Designing a minibinder for a bacterial DUF1841 family protein

This site on a bacterial DUF1841 family protein poses a problem of mixed chemistry. Its helices and loops present leucines, valines and tyrosines alongside acidic side chains and backbone polar groups. A binder has to cover the oily surface without leaving the polar groups short of partners.

Target sequence: MRSTGTSARQTGCKNVKSYDPFSPPDPGDWQSLDELERIILVLEYHRGAGGEQPNEQAHATIHAVVENQIALLDETPVRATLERLIGEGLDRHDAIHAIGSVLANFLQEVLADDKPVPGVYERYYEELDKLSADNWLREFI

Starting binder, 65 residues: MISNRELIKRLKRLLKALAEENPGLEDFYESFEEIMEISDDEDEVVAVGIVLLFRALFERKKEQQ

Predicted structure:
């Protein structure tokens, strides 16, 4: 009689029960979540903080992608950009939104083409280098 | 401006093109196909598709180095 393999077990890290942009989870724990789990955690944070807003799913999606990029540590410049913006005076949540505004423009660019866009990540990173706390705050004052 | 149906179509096309370019990216396309089949919420499908697209593009960049 052959023993059958173990059933697929539930994915996702049980250490991440909620999301707080000011006290983010361990990068490894964050990376172990399913894509939808990360989006839902961010969406639940924003709903708790301010209630339902227009385009809240798209906002939460962009926010989650930025957190994914930060969790890649030194594999992208995004974590370094986050730390720089915080050092320039943004709180962590505002810094994520500043990066997210750049990422949203990048997404529009990618979606406008029928083919994979060469060199798009380099352009995204170049725009991140230009981002500053002063420029971000000026646009929102 | 762009409807969710059009976004899903573009996300599928891009993920499929990436998978055809590089077999190592096929899992992202297959994951998108799965969410399209099991979800009846177009906003959810779009959100997952966006995340998968960024992950596929990141992996593509790594493999081209």
């Amino acid at each position: 009689m052959r023993s059958t393999g173990t059933s697929a077990r539930q994915t996702g890290c049980k250490n991440v029960k909620s999301y707080d942009p000011f006290s983010p989870p361990d990068p490894g724990d964050w990376q172990s979540l399913d894509e939808l789990e990360r989006i839902i955690l961010v969406l639940e944070y924003h709903r708790g903080a301010g209630g339902e807003q227009p385009n809240e799913q798209a906002h939460a999606t962009i926010h989650a992608v930025v957190e994914n990029q930060i969790a890649l540590l030194d594999e992208t410049p995004v974590r370094a950009t986050l730390e720089r913006l915080i050092g320039e005076g943004l709180d962590r949540h505002d810094a994520i939104h500043a990066i997210g505004s750049v990422l949203a423009n990048f997404l529009q660019e990618v979606l406008a083409d029928d083919k994979p866009v060469p060199g798009v990540y380099e352009r995204y990173y170049e725009e991140l280098d230009k981002l500053s706390a002063d420029n971000w705050l000026r646009e929102f004052i | 401006m762009i409807s969710n149906r059009e976004l899903i179509k573009r996300l599928k096309r891009l993920l499929k093109a990436l998978a055809e370019e590089n077999p190592g990216l096929e899992d992202f396309y297959e994951s998108f196909e799965e969410i399209m089949e099991i979800s009846d919420d177009e906003d959810e499908v779009v959100a997952v598709g966006i995340v998968l697209l960024f992950r596929a593009l990141f992996e593509r960049k790594k493999e081209q180095q």

All structures and outcomes here are computed predictions, and real binding may differ.

The binder meets the target with its first helix, which includes positions 7 to 21, and its third, which includes positions 43 to 64. Each design makes replacements in the template, the best binder so far. Replaced residues are always the binder's, and the partners they contact are the target's.

1. Relative to the starting template, would E21->R with F58->W be expected to raise or lower binding? Lower it, most likely. W58 keeps the phenylalanine's contacts with the target's L72, E75, T76 and Y121 and adds Y125, while R21 loses a faint contact with P116. The contacts do not explain the decline, and the template stays.

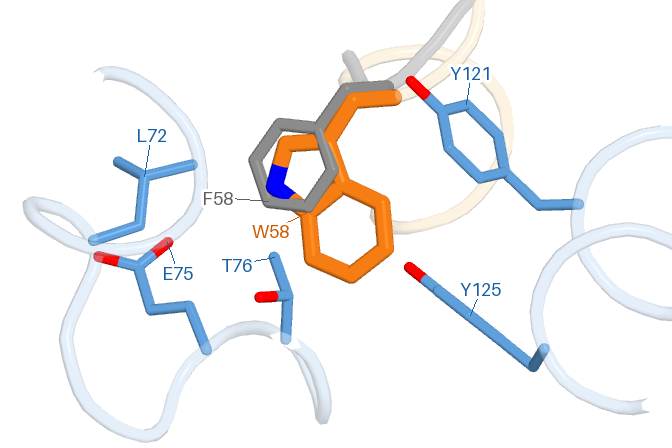
F58->W beside the target's L72, E75, T76, Y121 and Y125, with the old side chain gray, the new one orange and target residues blue. Dashes in these pictures mark polar contacts in a single prediction; a bond that most other predictions lack is treated as absent in the text.

2. Do R13->K and F58->Q make the binder stickier? No, it is predicted to be about equally sticky. K13 loses the salt bridge to the target's D114. Q58 still lies against L72 and trades its other packing for hydrogen bonds to Y121 and Y125. These may offset the losses, which include contacts made by the binder's A17 and F54. Neither replacement is kept.

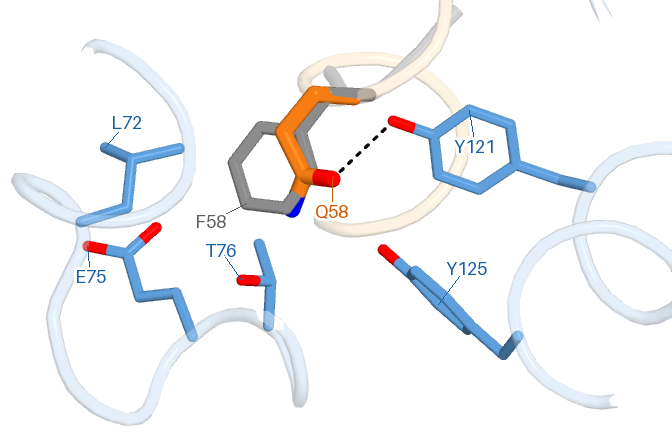
F58->Q with the target's L72, E75, T76, Y121 and Y125.

3. Could R55->K with K61->Y give the binder a tighter hold? Yes, a far tighter predicted hold. K55, like the arginine, forms a salt bridge with the target's E35 and sits near the like charge of R38. Y61 keeps contact with Y121 and Y125 and adds E122. A broad ring plausibly covers these tyrosines better than a flexible lysine, though the two replacements are not tested apart. This design becomes the template.

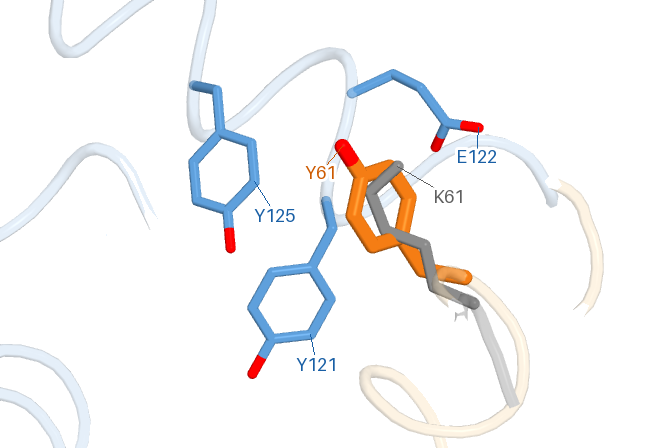
K61->Y with the target's Y121, E122 and Y125.

4. Against the new template, would E21->L with I50->L be expected to raise or lower binding? Neither; it would likely stay unchanged. L21 settles onto the target's P116, but the binder's L14 and A17 lose it. L50 only grazes T61 and L107, where isoleucine rested firmly. Packing seems to be redistributed, and the template stands.

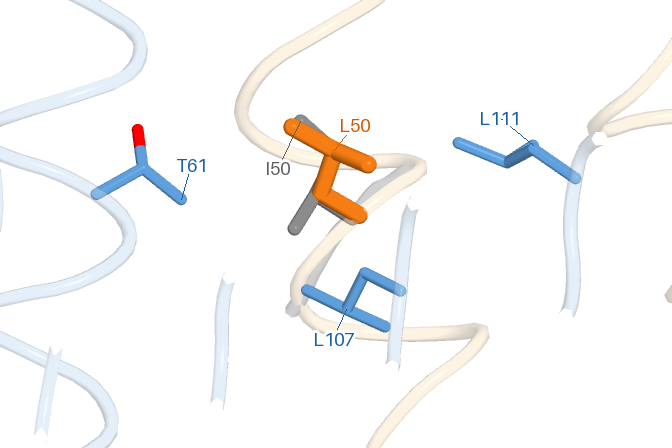
I50->L with the target's T61, L107 and L111.

5. Do R10->H and I50->R make the binder stickier? No, less sticky, by prediction. H10 keeps the hydrogen bond to the backbone of the target's L111 and adds one to that of D113, but the binder's R13 loses its salt bridge. R50 gives up T61 and brings a charge against oily L107, a plausible cost. Both are dropped.

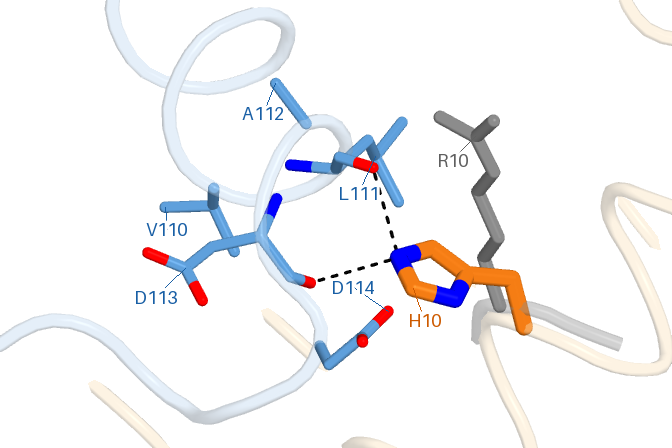
R10->H with the target's V110, L111, A112, D113 and D114.

6. Could E44->D with Q64->M tighten the hold? No, the modelled hold stays similar. The shorter D44 still touches the target's L36 and gains a hydrogen bond to Q57, while M64 loses a marginal contact with E122. These positions appear tolerant, and the template is unchanged.

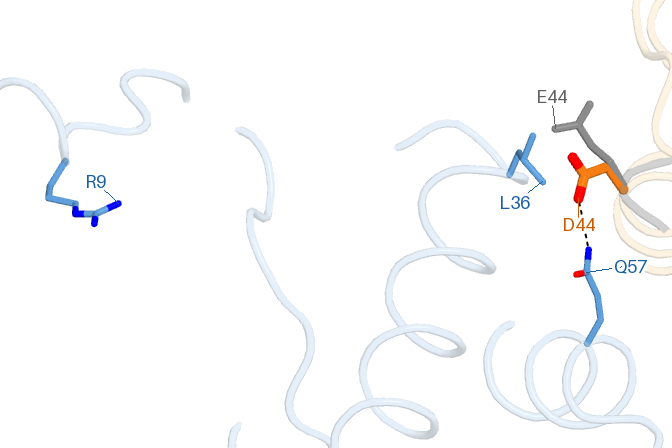
E44->D with the target's R9, L36 and Q57.

7. Would R10->E with L57->I be expected to raise or lower binding? Lower it greatly, most likely. E10 loses the hydrogen bond to the backbone of the target's L111, and the binder's L11, R13 and A17 lose contacts too, although R13 and R60 find new backbone partners. I57 touches V110 and Y121 as leucine does. An acid near the target's acidic D113 and D114 may unsettle the first helix, but a cost from isoleucine's branching cannot be excluded. The template stays.

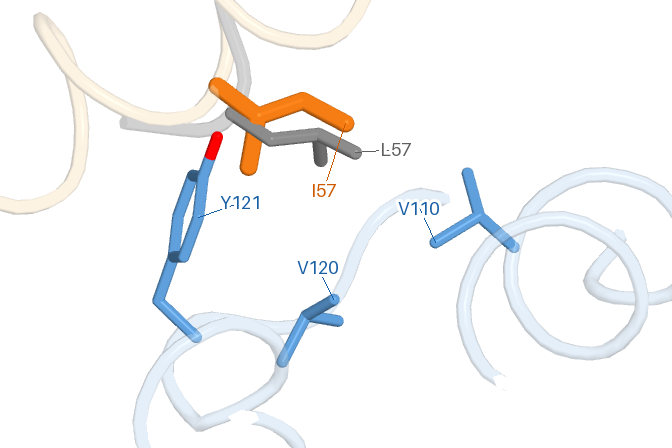
L57->I with the target's V110, V120 and Y121.

8. Do M1->Y and Y61->E make the binder stickier? No, it is computed to be less sticky. Position 1, in a loop, hardly engages the target either way. E61 forms hydrogen bonds to the backbone of the target's V120 and Y121 but leaves E122 and Y125. The new bonds may not repay the loss of a ring and the arrival of an acid near E122. Neither is kept.

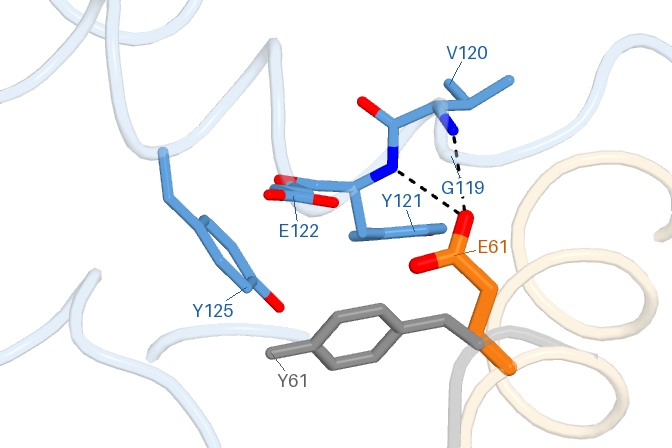
Y61->E with the target's G119, V120, Y121, E122 and Y125.

9. Could L7->S with F54->W give a tighter hold? No, a looser predicted hold. S7 loses a faint contact with the target's L111. W54 keeps V65 and L103, leaves L107, and reaches F106, V120, Y121 and Y124, with an extra hydrogen bond to Y121. The added contacts do not account for the result; tryptophan may crowd the pocket, or serine may weaken the first helix. The template stands.

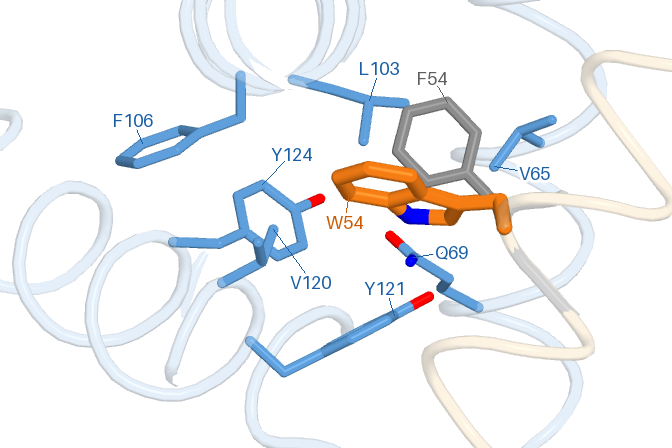
F54->W with the target's V65, Q69, L103, F106, V120, Y121 and Y124.

10. Would L14->I with L18->I be expected to raise or lower binding? Lower it, most likely. L14 nestles against the target's V110, L111, K115 and P116, whereas I14 only skims this region. I18 still meets P116. Isoleucine branches closer to the backbone, which may spoil the fit at 14 and suits a helix less well. Both leucines stay.

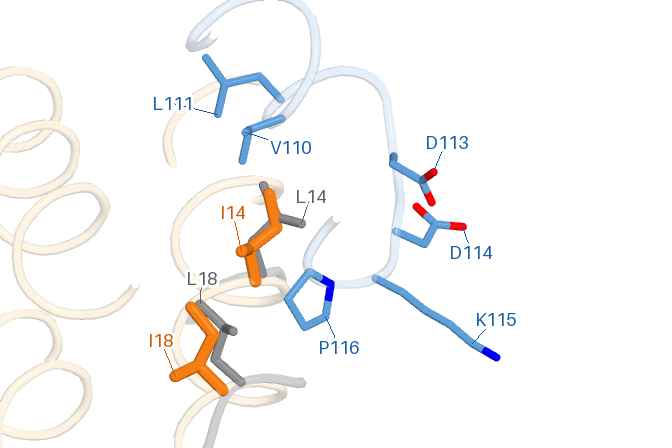
L14->I and L18->I with the target's V110, L111, D113, D114, K115 and P116.

11. Do F54->I and F58->Q make the binder stickier? No, about equally sticky in the prediction. I54 keeps the target's V65, L103 and L107, though the backbone hydrogen bond to Y121 goes. Q58 retains only Y121, while the binder's R13 and L57 gain packing. Neither ring seems essential, but the template keeps both.

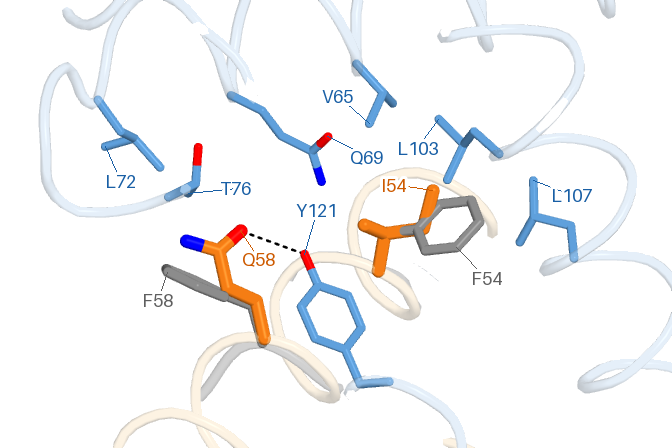
F54->I and F58->Q with the target's V65, Q69, L72, T76, L103, L107 and Y121.

12. Could F58->Y with Y61->H tighten the hold? No, the expected hold stays similar. Both new rings preserve the old packing, and each adds a hydrogen bond, Y58 to the target's E75 and H61 to E122. Such bonds may gain little over those these acids can make with water. The template is unchanged.

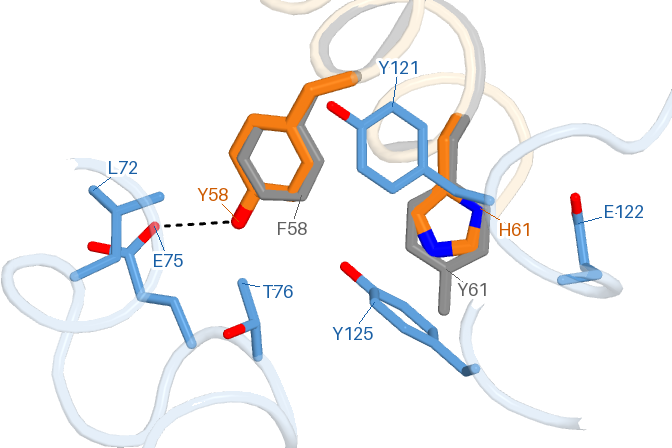
F58->Y and Y61->H with the target's L72, E75, T76, Y121, E122 and Y125.

13. Would V51->M with F54->R be expected to raise or lower binding? Lower it sharply, most likely. M51 keeps the target's E35 and I39 and adds V65. R54 touches V65 and hydrogen bonds to Y121 but abandons L103 and L107. A charge in this oily pocket is the likelier cause, though methionine may contribute. Both are dropped.

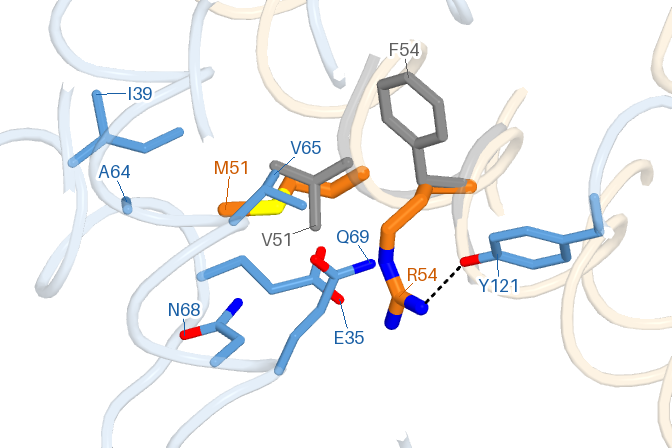
V51->M and F54->R with the target's E35, I39, A64, V65, N68, Q69 and Y121.

14. Do L18->M and V51->Q make the binder stickier? No, it is modelled as less sticky. M18 still rests on the target's P116. Q51 keeps valine's packing and adds hydrogen bonds to R38, N68 and the E35 backbone, but the binder's A17 loses P116 and R60 loses its bond to the V117 backbone. A longer side chain at 51 may shift the binder. The template stays.

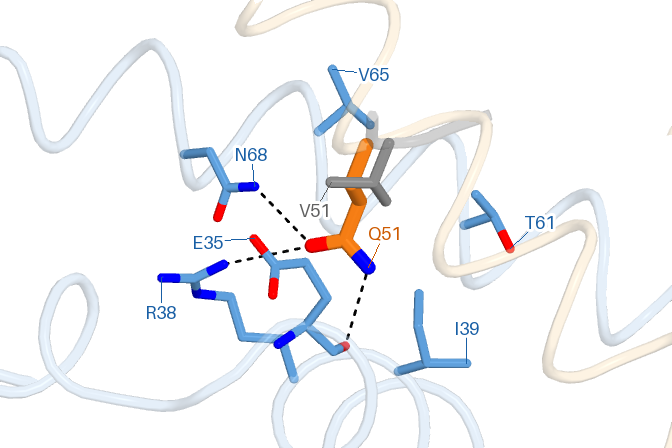
V51->Q with the target's E35, R38, I39, T61, V65 and N68.

15. Could L7->I with D43->N give a tighter hold? No, the predicted hold stays similar. I7 brushes the target's L111 just as leucine does, and N43 lies against Q57 just as aspartate does. The charge at 43 seems to matter little. Neither is kept.

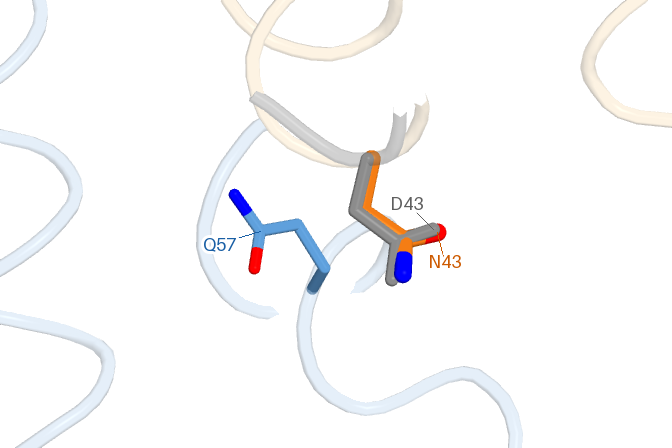
D43->N with the target's Q57.

16. Would R10->K with E44->R be expected to raise or lower binding? Neither; it would likely stay the same. K10 exchanges the hydrogen bond to the backbone of the target's L111 for a salt bridge to D114, so either basic side chain seems to suit this acidic loop. R44 still touches L36 despite the reversed charge. The template stands.

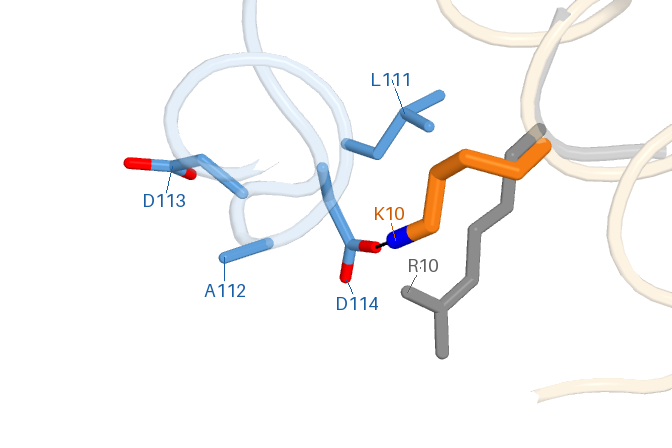
R10->K with the target's L111, A112, D113 and D114.

17. Do D43->N and L57->A make the binder stickier? No, it is predicted to be far less sticky. N43 keeps the target's Q57, while A57 touches Y121 but no longer reaches V110. Since D43->N is tolerated in design 15, alanine is the probable cause, perhaps by leaving a gap in the oily interface. Both are dropped.

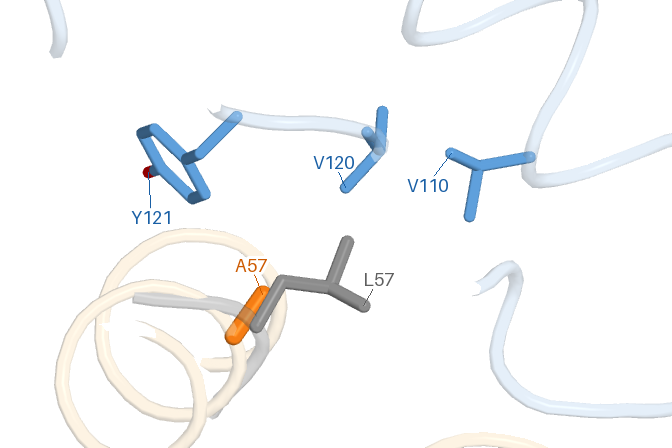
L57->A with the target's V110, V120 and Y121.

18. Could L53->F with R60->K tighten the hold? No, the computed hold is much looser. F53 still meets the target's V110, but the binder's L57 loses it, suggesting that the ring displaces its neighbor. K60 also loses arginine's hydrogen bond to the V117 backbone. Either change could be responsible, and the template stays.

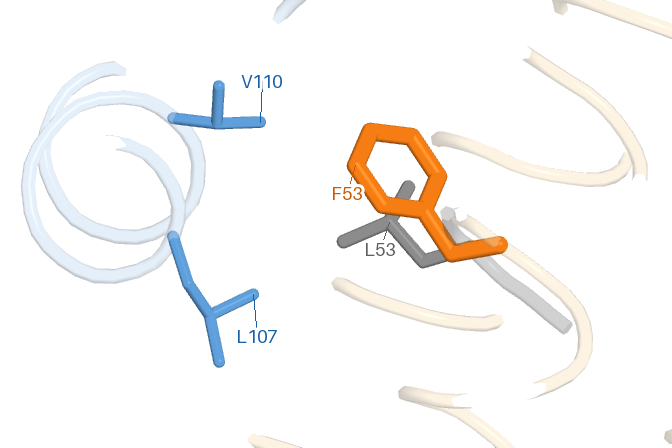
L53->F with the target's L107 and V110.

19. Would A47->S with V48->L be expected to raise or lower binding? Raise it, most likely. S47 gives up the target's I39 but stays against T61, and its hydroxyl forms hydrogen bonds to Q57 and T61. L48 reaches E35 and L36, where valine only grazes L36 and I39. The binder's K55 also no longer sits close to the target's R38. Polar pairing and fuller packing may both help, and this design becomes the template.

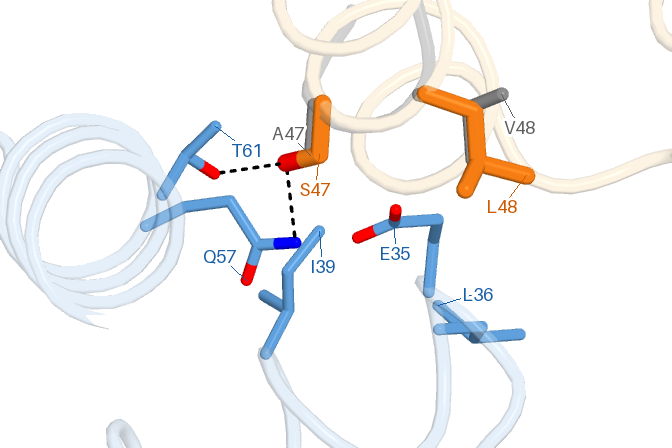
A47->S and V48->L with the target's E35, L36, I39, Q57 and T61.

Design 19 is the best overall. It carries A47->S, V48->L, R55->K and K61->Y, and is predicted to bind far better than the start, with a confidently modelled interface.

Final binder: MISNRELIKRLKRLLKALAEENPGLEDFYESFEEIMEISDDEDEVVSLGIVLLFKALFERYKEQQ

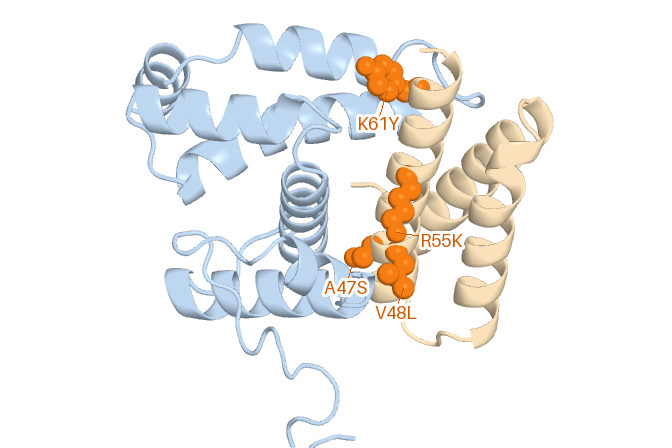
The final complex, target pale blue and binder pale orange, with side chains that differ from the start as orange spheres.

What does this target want from a binder? With the caution that replacements come in pairs, the predictions favor a well-fitted oily core on the third helix: leucine at 53 and 57 against the target's V110, phenylalanine or isoleucine at 54 against V65, L103 and L107, isoleucine or leucine at 50, and a compact valine at 51. Around this core they favor serine at 47 with leucine at 48, lysine at 55 facing the target's E35, arginine at 60 for the V117 backbone, and tyrosine or histidine at 61 over Y121, E122 and Y125. On the first helix they favor leucine at 14 and 18 beside the target's P116 and a basic residue at 10 by the acidic loop. Positions 43, 44 and 58 allow more freedom.

The predictions argue against charge at 50 or 54, acids at 10 or 61, shrinking 57, and extra bulk at 51, 53 or 54. Added contacts alone do not reliably improve predicted binding, especially when neighboring residues lose theirs.